# Editing an antibody against a Flavobacterium outer membrane protein

The starting design is an antibody Fv modelled against a Flavobacterium outer membrane beta-barrel protein. Every structure and outcome here is computed by prediction, not measured.

Target: MKKKIILSLVLLVTFNFYSQDPKATNSNKENKYSVSIHYIGNLRNNNFVSDNYNGIAGIDAKYNLYSNADLSIQAGLGLDYFKAREIGYQLDLKNSLMINPNIGIVLEVNKVFKPFFNLGYSFFTSKYNIQQSYINSFDPSDPAFITNLNTVKYNYDSVSINPGFRLFMDKSLYFQTDYKYLPVKTNFNLHLFTVGIGIQF

Starting design: VH: EVQLVQSGAEVKKPGASVKVSCKASGYDSIFIFIHWVRQAPGQGLEWIGGILPVAGQAFYRRKFQGRVTMTADTSTSTVYMELSSLRSEDTAVYYCARPRSIHGPALDYWGQGTLVTVSS VL: DVQVTQSPSSLSASVGDRVTITCRSSQSVYYIKGKDVLSWYLHKPGKAPQLLIYEASTRASGVPDRFSGSGSGTDFTLTISSLQPEDFATYYCQQNLYNYYTFGQGTKVEIK

A model of the two together, with the target as the first chain:
């Protein structure tokens, strides 16, 4: 399921990129879309998600809702992949995906440096398997022998506060780094850092 | 710092039931099995069972199957152990305990214990 | 059920003595991480049990280095290299292979 969502977003972004072929037309000069791929890291912060998951990588897609010479307003969707820590003695955590719809402002300071600030909302589902020890019990006829293979899910959500900046190498290609803060204290208080590369088209 | 705080001592007659509570602090307490262990006078430690609060899933030692029920209230991070059809040999100190984390192999944190006395 | 049996049931010793307690399980307690899921606890009357050793040989945080664990598979040993006054207690081994916990019957260490 997570792989299909990621693939669909990549295909959508790829299709839109090819649709913007400069040789095809000169009727639209506005760069309305961007896509980026990034490395994402998180700090341990003495809560369940921060202590039991490591950020790996993610993608962001943005659409310009409004632009002028001084700023752009963007709607966005982020998808970040997190790897669960090692197999536990009692529970196995599964890897998970964080989804972040957002809106933000990009300051058009110059052609190279463009700081931004996003507000959004992050969703994260933690999934657990109970250890297979009960299946691997040595006597299935034992009254204490109980098969429990169902995945248990627990959902987290938080507002996200996301300052960062882009450094453009040309009119399309950029480097991005940013910080994302999730202030909710209920096991989802996260400090996230990203570095990535993106394309505006 | 995880703390496990149990309900107070109880005196019961044979045939009755007892329900002992264990309130667990710590950010991960609903995501970890909380176990119950007892010690009768002059006896060793005896595991009764455990519960995963987030799932409401409990597992019991065969000896106690049918007499013990474990439940959880995730909103208060509290688990309960109810032992029915009490006998004099159920007189014991009852402890709740949990590992340090889902990755821990042993019972690092223990409650203070609850004395349950079964007498006629 | 996996049974664990301790030896001896009790012993008398003086401060400074080296004390050895053995634990034998009815089957191997070797598990998925390549570790034996065998732990040792100290228990004094009126107090909750205290974890000393986990994964056969790893000391828990704050446990003095005079406590050591060894062994693998079915045979395990707790050693107290130099017994202290606070070490007079009952010691339990415990296995938790497949989330099914079994304690040994206990070894009482008494002052001689």
């Amino acid at each position: 399921m997570k792989k299909k969502i990621i693939l669909s977003l990549v295909l959508l972004v790829t299709f839109n990129f090819y649709s913007q072929d400069p040789k095809a037309t000169n009727s639209n000069k506005e760069n309305k879309y961007s896509v980026s791929i990034h490395y994402i890291g998180n700090l341990r912060n003495n809560n369940f998600v921060s202590d039991n998951y490591n950020g790996i990588a993610g993608i962001d897609a943005k659409y310009n809702l409004y632009s002028n010479a001084d700023l752009s307003i963007q709607a966005g969707l982020g998808l970040d992949y997190f790897k669960a820590r090692e197999i536990g003695y009692q529970l196995d955590l599964k890897n998970s995906l964080m989804i972040n719809p957002n809106i933000g402002i990009v300051l058009e300071v110059n052609k190279v440096f463009k700081p931004f600030f996003n507000l959004g909302y992050s969703f994260f589902t933690s999934k657990y398997n109970i250890q297979q020890s009960y299946i691997n019990s040595f006597d299935p006829s034992d009254p204490a022998f109980i098969t429990n293979l169902n995945t248990v899910k627990y959902n987290y959500d938080s507002v996200s506060i996301n300052p960062g900046f882009r450094l453009f190498m040309d009119k399309s290609l950029y480097f991005q780094t940013d910080y994302k803060y999730l202030p909710v204290k209920t096991n989802f208080n996260l400090h996230l850092f990203t570095v990535g590369i993106g394309i505006q088209f | 710092e995880v703390q496990l705080v149990q309900s107070g001592a109880e005196v019961k007659k044979p045939g009755a039931s007892v329900k002992v509570s264990c309130k667990a602090s710590g950010y991960d307490s609903i995501f970890i099995f909380i176990h119950w262990v007892r010690q009768a006078p002059g006896q060793g430690l005896e595991w009764i069972g455990g519960i995963l609060p987030v799932a409401g899933q409990a597992f019991y030692r065969r000896k106690f199957q049918g007499r013990v029920t474990m439940t959880a209230d995730t909103s208060t991070s509290t688990v309960y152990m109810e032992l029915s059809s009490l006998r004099s040999e159920d007189t014991a100190v009852y402890y709740c305990a949990r590992p340090r984390s889902i990755h821990g192999p042993a019972l690092d944190y223990w409650g203070q214990g609850t004395l349950v006395t079964v007498s006629s | 059920d996996v049974q664990v049996t301790q030896s001896p049931s009790s012993l008398s010793a003086s401060v400074g003595d080296r004390v050895t307690i053995t634990c034998r399980s009815s089957q191997s307690v070797y598990y998925i991480k390549g570790k034996d899921v065998l732990s040792w606890y100290l228990h004094k009357p009126g107090k909750a049990p205290q974890l000393l050793i986990y994964e056969a040989s790893t000391r828990a945080s704050g446990v003095p280095d005079r406590f050591s664990g060894s062994g693998s598979g079915t045979d395990f040993t707790l050693t107290i290299s130099s017994l202290q006054p606070e070490d007079f207690a009952t010691y339990y081994c415990q296995q938790n292979l497949y989330n099914y916990y079994t304690f040994g019957q206990g070894t009482k260490v008494e002052i001689k």

Numbering is sequential along each chain. The first two heavy loops rest on target F48, Y128, I130 and Y154, while the third joins the light chain around target Y89. The light chain also reaches target Q90 and F138. Each mutant builds on, and is compared with, the best design so far.

## Mutant 1

Q: Should heavy P105Y with light Q27I weaken binding?

A: No, predicted binding is about the same. The new side chains still touch target Y89 and F138, respectively, so the starting design stays.

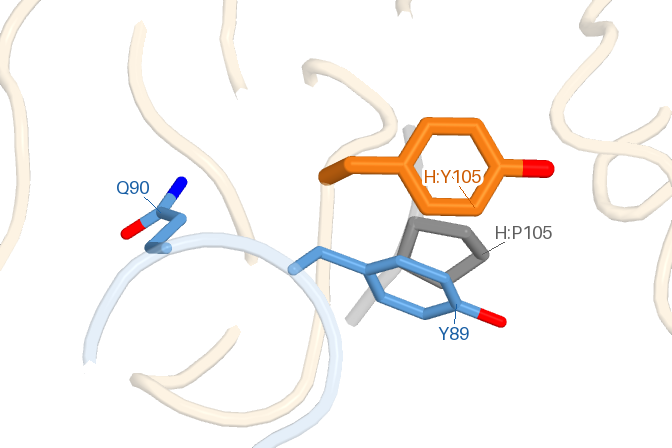
Heavy P105Y near target Y89 and Q90, with the old side chain gray, the new orange and the target blue. The close-ups each come from a single predicted structure, whose polar contacts are dashed; the discussion ignores those that don't recur across predictions.

## Mutant 2

Q: Are heavy H35Q and V54I likely to gain or lose affinity?

A: Likely neither, so they are dropped. The larger isoleucine reaches target Y128 as well as Y154, but the glutamine loses histidine's hydrogen bond to target Q90.

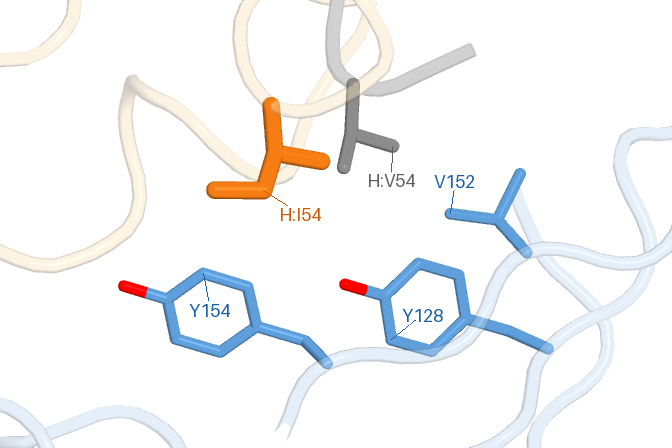
Heavy V54I beside target Y128, V152 and Y154.

## Mutant 3

Q: Do light Q27F and K35I improve binding?

A: No, modelled binding is on a par. Phenylalanine keeps the contact with target F138 and isoleucine settles against target Y89, without evident benefit. Neither is kept.

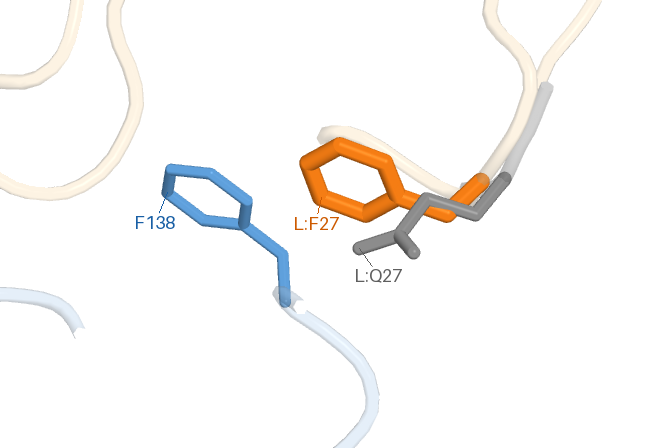
Light Q27F beside target F138, with the old binder overlaid on the new pose.

## Mutant 4

Q: Does the antibody attach better after heavy I32Y, I102L and H103S plus light V37L?

A: Yes, it is predicted to, and all four carry forward. In a shifted pose, heavy Y32 adds a hydrogen bond to target N52. Heavy L102 trades a backbone bond for packing among target F48, I87, L91 and Y128, a hydrophobic patch that plausibly suits leucine. Heavy S103 gives up histidine's hydrogen bonds, and light L37 reaches target Q90.

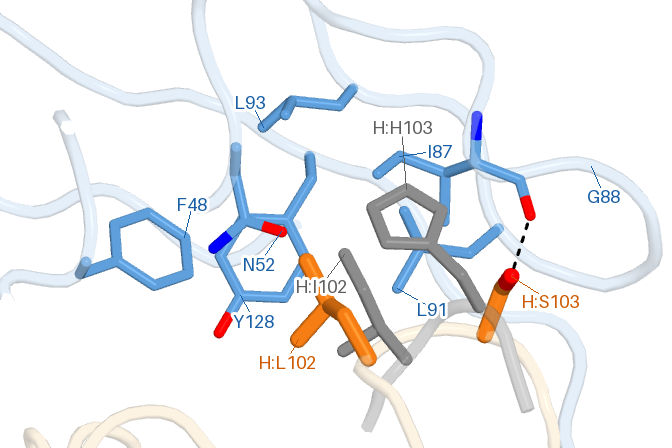
Heavy I102L and H103S among target F48, I87, L91 and Y128.

## Mutant 5

Q: Could light Y31F, L97V, N99D and Y100K cost some grip?

A: Yes, the predicted grip loosens greatly. Lacking a hydroxyl, light F31 loses hydrogen bonds to target Y89 and Q131. The other three surrender most contacts along target Q131 to F138, and the pose moves.

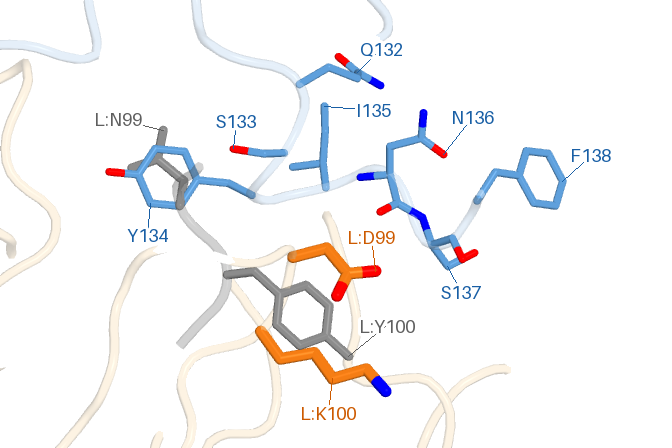
Light Y100K and N99D along target Q132 to F138.

## Mutant 6

Q: Should heavy L52Q with R100D bind worse?

A: Yes, far worse in the prediction. Neither position has firm target contacts before or after, so these do not explain it. The charge reversal might act indirectly.

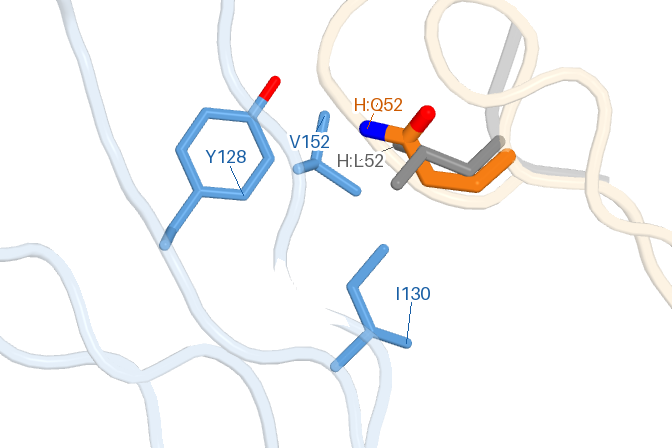
Heavy L52Q near target Y128, I130 and V152.

## Mutant 7

Q: Would heavy L102I and S103H gain or lose affinity?

A: They likely lose it. The restored isoleucine leaves target I87 and Y128, and histidine's backbone bond to target Y89 apparently cannot compensate. This partial reversal suggests the leucine and serine pair contributes to mutant 4's gain.

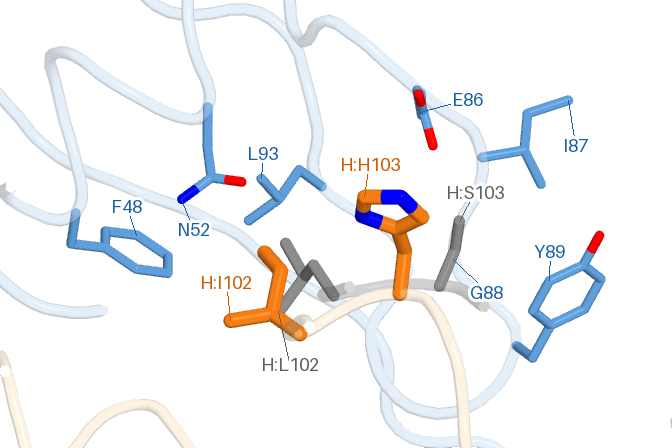
Heavy S103H and L102I near target F48, E86 and Y89.

## Mutant 8

Q: Is binding improved by heavy F33Y with light Y98G?

A: No, computed binding declines sharply. Glycine has no ring to lay against target Q131, S133, F138 and T147, and it may loosen the loop. Heavy Y33 only grazes target I130 as the pose changes.

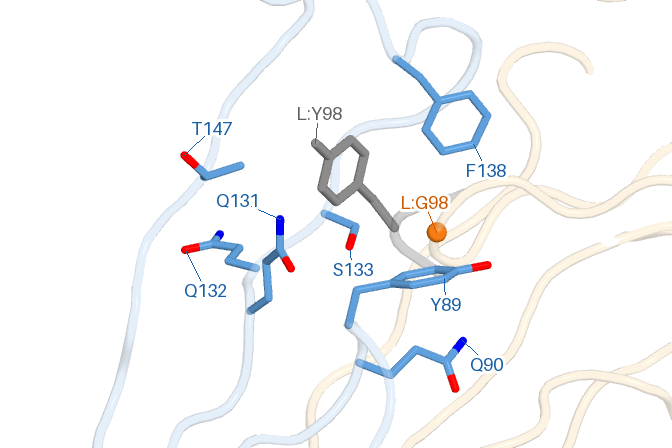
Light Y98G near target Q131, S133, F138 and T147.

## Mutant 9

Q: After heavy F31P and F33P, does the antibody attach better?

A: Yes, modelled attachment improves, making this the best design so far. Heavy P31 retains target F48, Y154 and the backbone bond to Y128, while heavy P33 retains target I130. Proline restricts the backbone, so the pair may hold this loop in a useful shape.

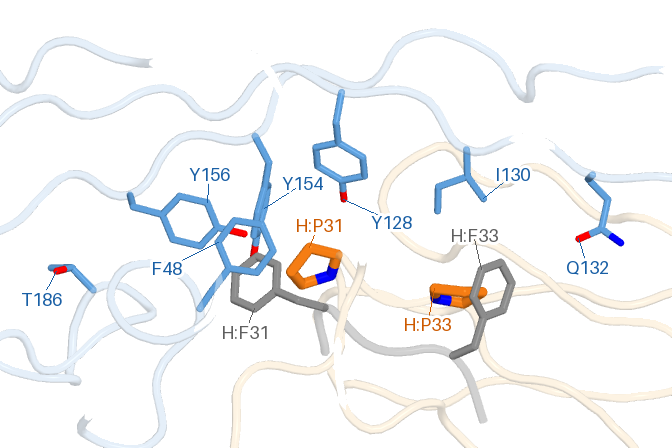
Heavy F31P and F33P beside target F48, Y128, I130 and Y154.

## Mutant 10

Q: Could heavy L102E with light Y100L loosen the grip?

A: Yes, the predicted loss is large. Glutamate abandons the hydrophobic patch, pairing with target R85 but approaching negatively charged target D51. The pose shifts, and light L100 loses the packing along target S133 to N136.

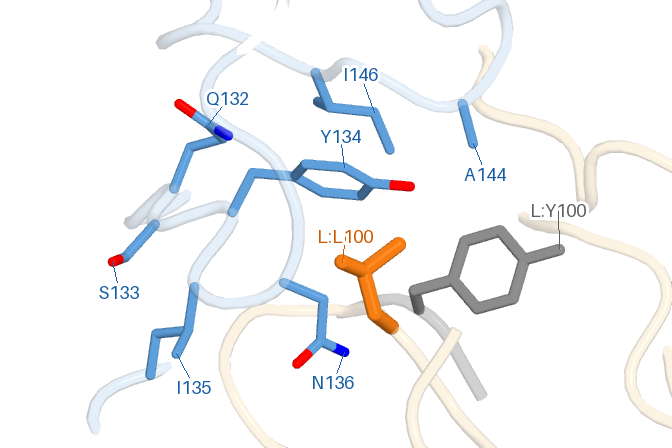
Light Y100L near target S133 to N136 and A144.

## Mutant 11

Q: Should heavy P31E and L52F with light L37D and Q95N weaken binding?

A: Yes, predicted binding is much weaker. Heavy E31 loses the backbone bond to target Y128, light D37 withdraws from target Y89, and light N95 leaves target F138. Heavy F52 finds target L91, but placing charges beside aromatic rings may outweigh that.

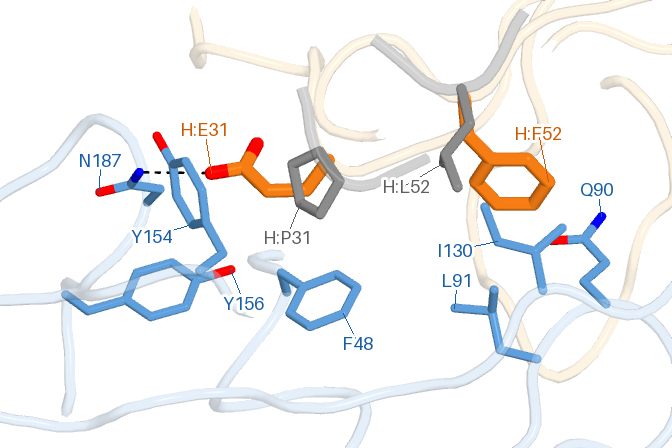
Heavy P31E and L52F near target F48, L91, I130 and Y154.

## Mutant 12

Q: Is affinity likely to rise or fall with light L97T and N99Q?

A: It likely falls steeply. Threonine loses leucine's contact with target F138. Glutamine, one carbon longer than asparagine, replaces hydrogen bonds to target Q131 and Q132 with packing elsewhere in an altered pose.

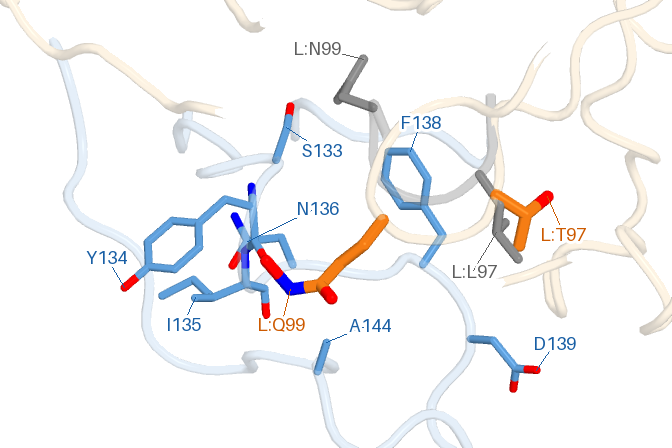
Light N99Q and L97T near target I135, F138 and A144, with the old binder overlaid on the new pose.

## Mutant 13

Q: Do heavy Q57V, L102I and S103N with light Y100S improve binding?

A: No, predicted binding declines. Valine cannot keep glutamine's hydrogen bond to target N150, heavy I102 and N103 both leave target L91, and light S100 makes no lasting contact.

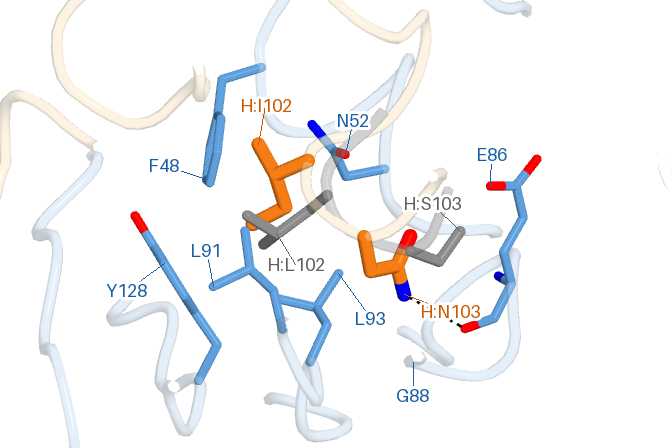
Heavy L102I and S103N near target F48, N52, E86 and L91.

## Mutant 14

Q: Is attachment better with heavy A55Y and F59K plus light K33R and T102K?

A: No, it is predicted to be far worse. Heavy F59 previously lies against target Q132, Y134 and L149, where lysine may fit poorly. The mutant's placement is too uncertain to read new contacts.

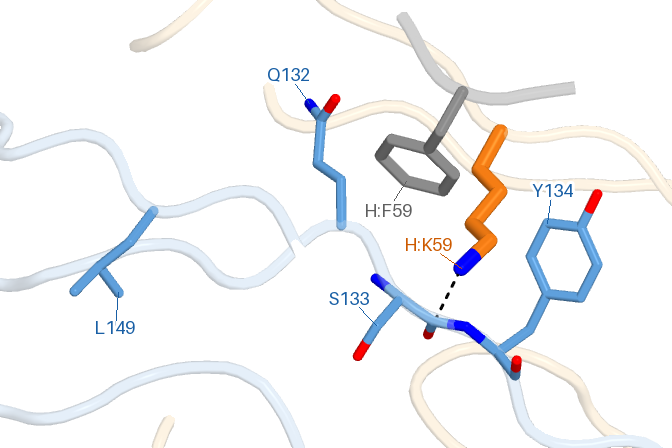
Heavy F59K with target Q132, S133, Y134 and L149.

## Mutant 15

Q: Might heavy I30V and S103M cost some grip?

A: Yes, the modelled grip loosens. Valine keeps target Y154 and methionine adds target I87, so local contacts do not explain the loss. Elsewhere, heavy Y27 lets go of target N46 and N47.

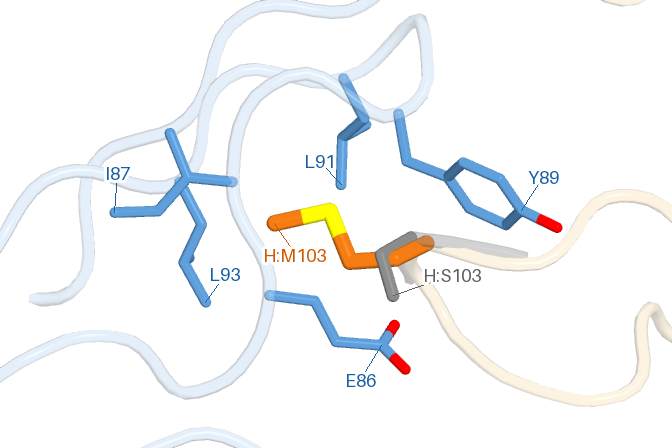
Heavy S103M beside target I87, Y89 and L91.

## Mutant 16

Q: Should heavy Y32H and G104D with light K33Q and T102Q bind worse?

A: Yes, weaker binding is expected. Heavy H32 loses the hydrogen bond to target N52, and neutral light Q33 loses the salt bridge to target E86. The other two positions show unchanged contacts.

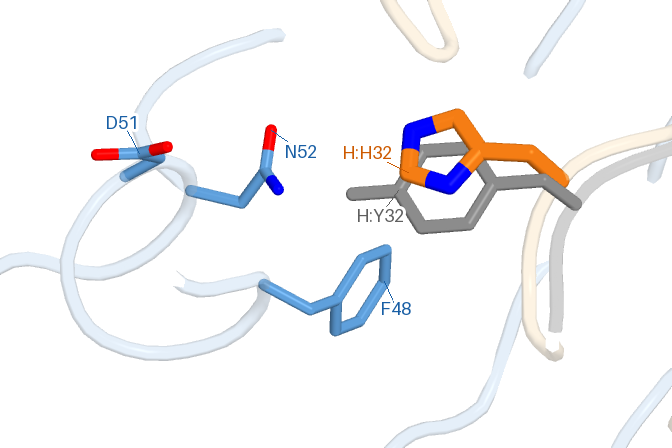
Heavy Y32H near target F48, D51 and N52.

## Mutant 17

Q: Are light K33Y and Y100P likely to gain or lose affinity?

A: They likely gain it, and both are kept. Light Y33 exchanges the salt bridge for packing against target I87, retaining G88. Light P100 makes no steady contact, but the pose shifts and heavy H35 bonds to target Y134. Proline may reshape the loop, though neither edit is tested alone.

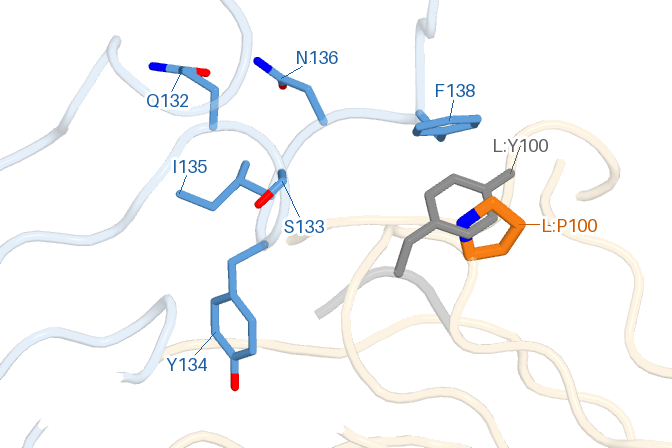
Light Y100P near target Q132 to N136 and F138.

## What this target wants

Mutant 17 is the overall best, with a confidently modelled interface and far better predicted binding than the start. It carries heavy F31P, I32Y, F33P, I102L and H103S, plus light K33Y, V37L and Y100P.

Final design: VH: EVQLVQSGAEVKKPGASVKVSCKASGYDSIPYPIHWVRQAPGQGLEWIGGILPVAGQAFYRRKFQGRVTMTADTSTSTVYMELSSLRSEDTAVYYCARPRSLSGPALDYWGQGTLVTVSS VL: DVQVTQSPSSLSASVGDRVTITCRSSQSVYYIYGKDLLSWYLHKPGKAPQLLIYEASTRASGVPDRFSGSGSGTDFTLTISSLQPEDFATYYCQQNLYNPYTFGQGTKVEIK

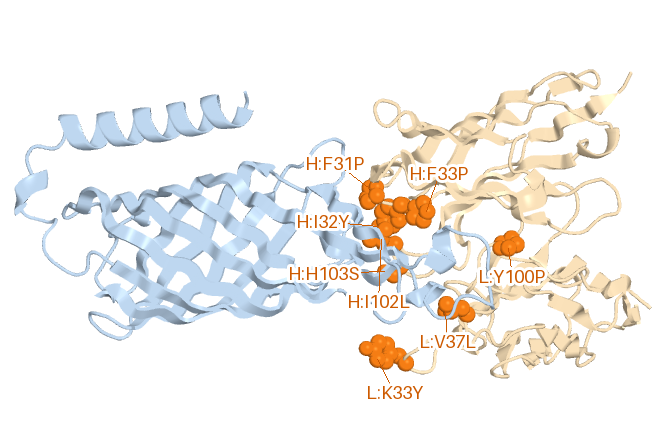
The final complex, with the target pale blue, the binder pale orange and changed side chains as orange spheres.

The predictions favor leucine at heavy 102 against target F48, L91 and Y128, paired with a small serine at heavy 103. They also favor heavy Y32, whose hydroxyl can reach target N52, flanked by prolines. Light Y31, Y33 and L37 supply aromatic and hydrophobic cover for target I87 to Q90, while light L97, Y98 and N99 hold target Q90 and I135 to F138 through packing and hydrogen bonds.

They disfavor mutants that put charges at heavy 31, 59 or 102 or light 37, or that replace light 97 to 99. Because edits come in groups, these preferences are inferences. Extra contacts alone promise little, and a loop's shape may matter as much as its side chains.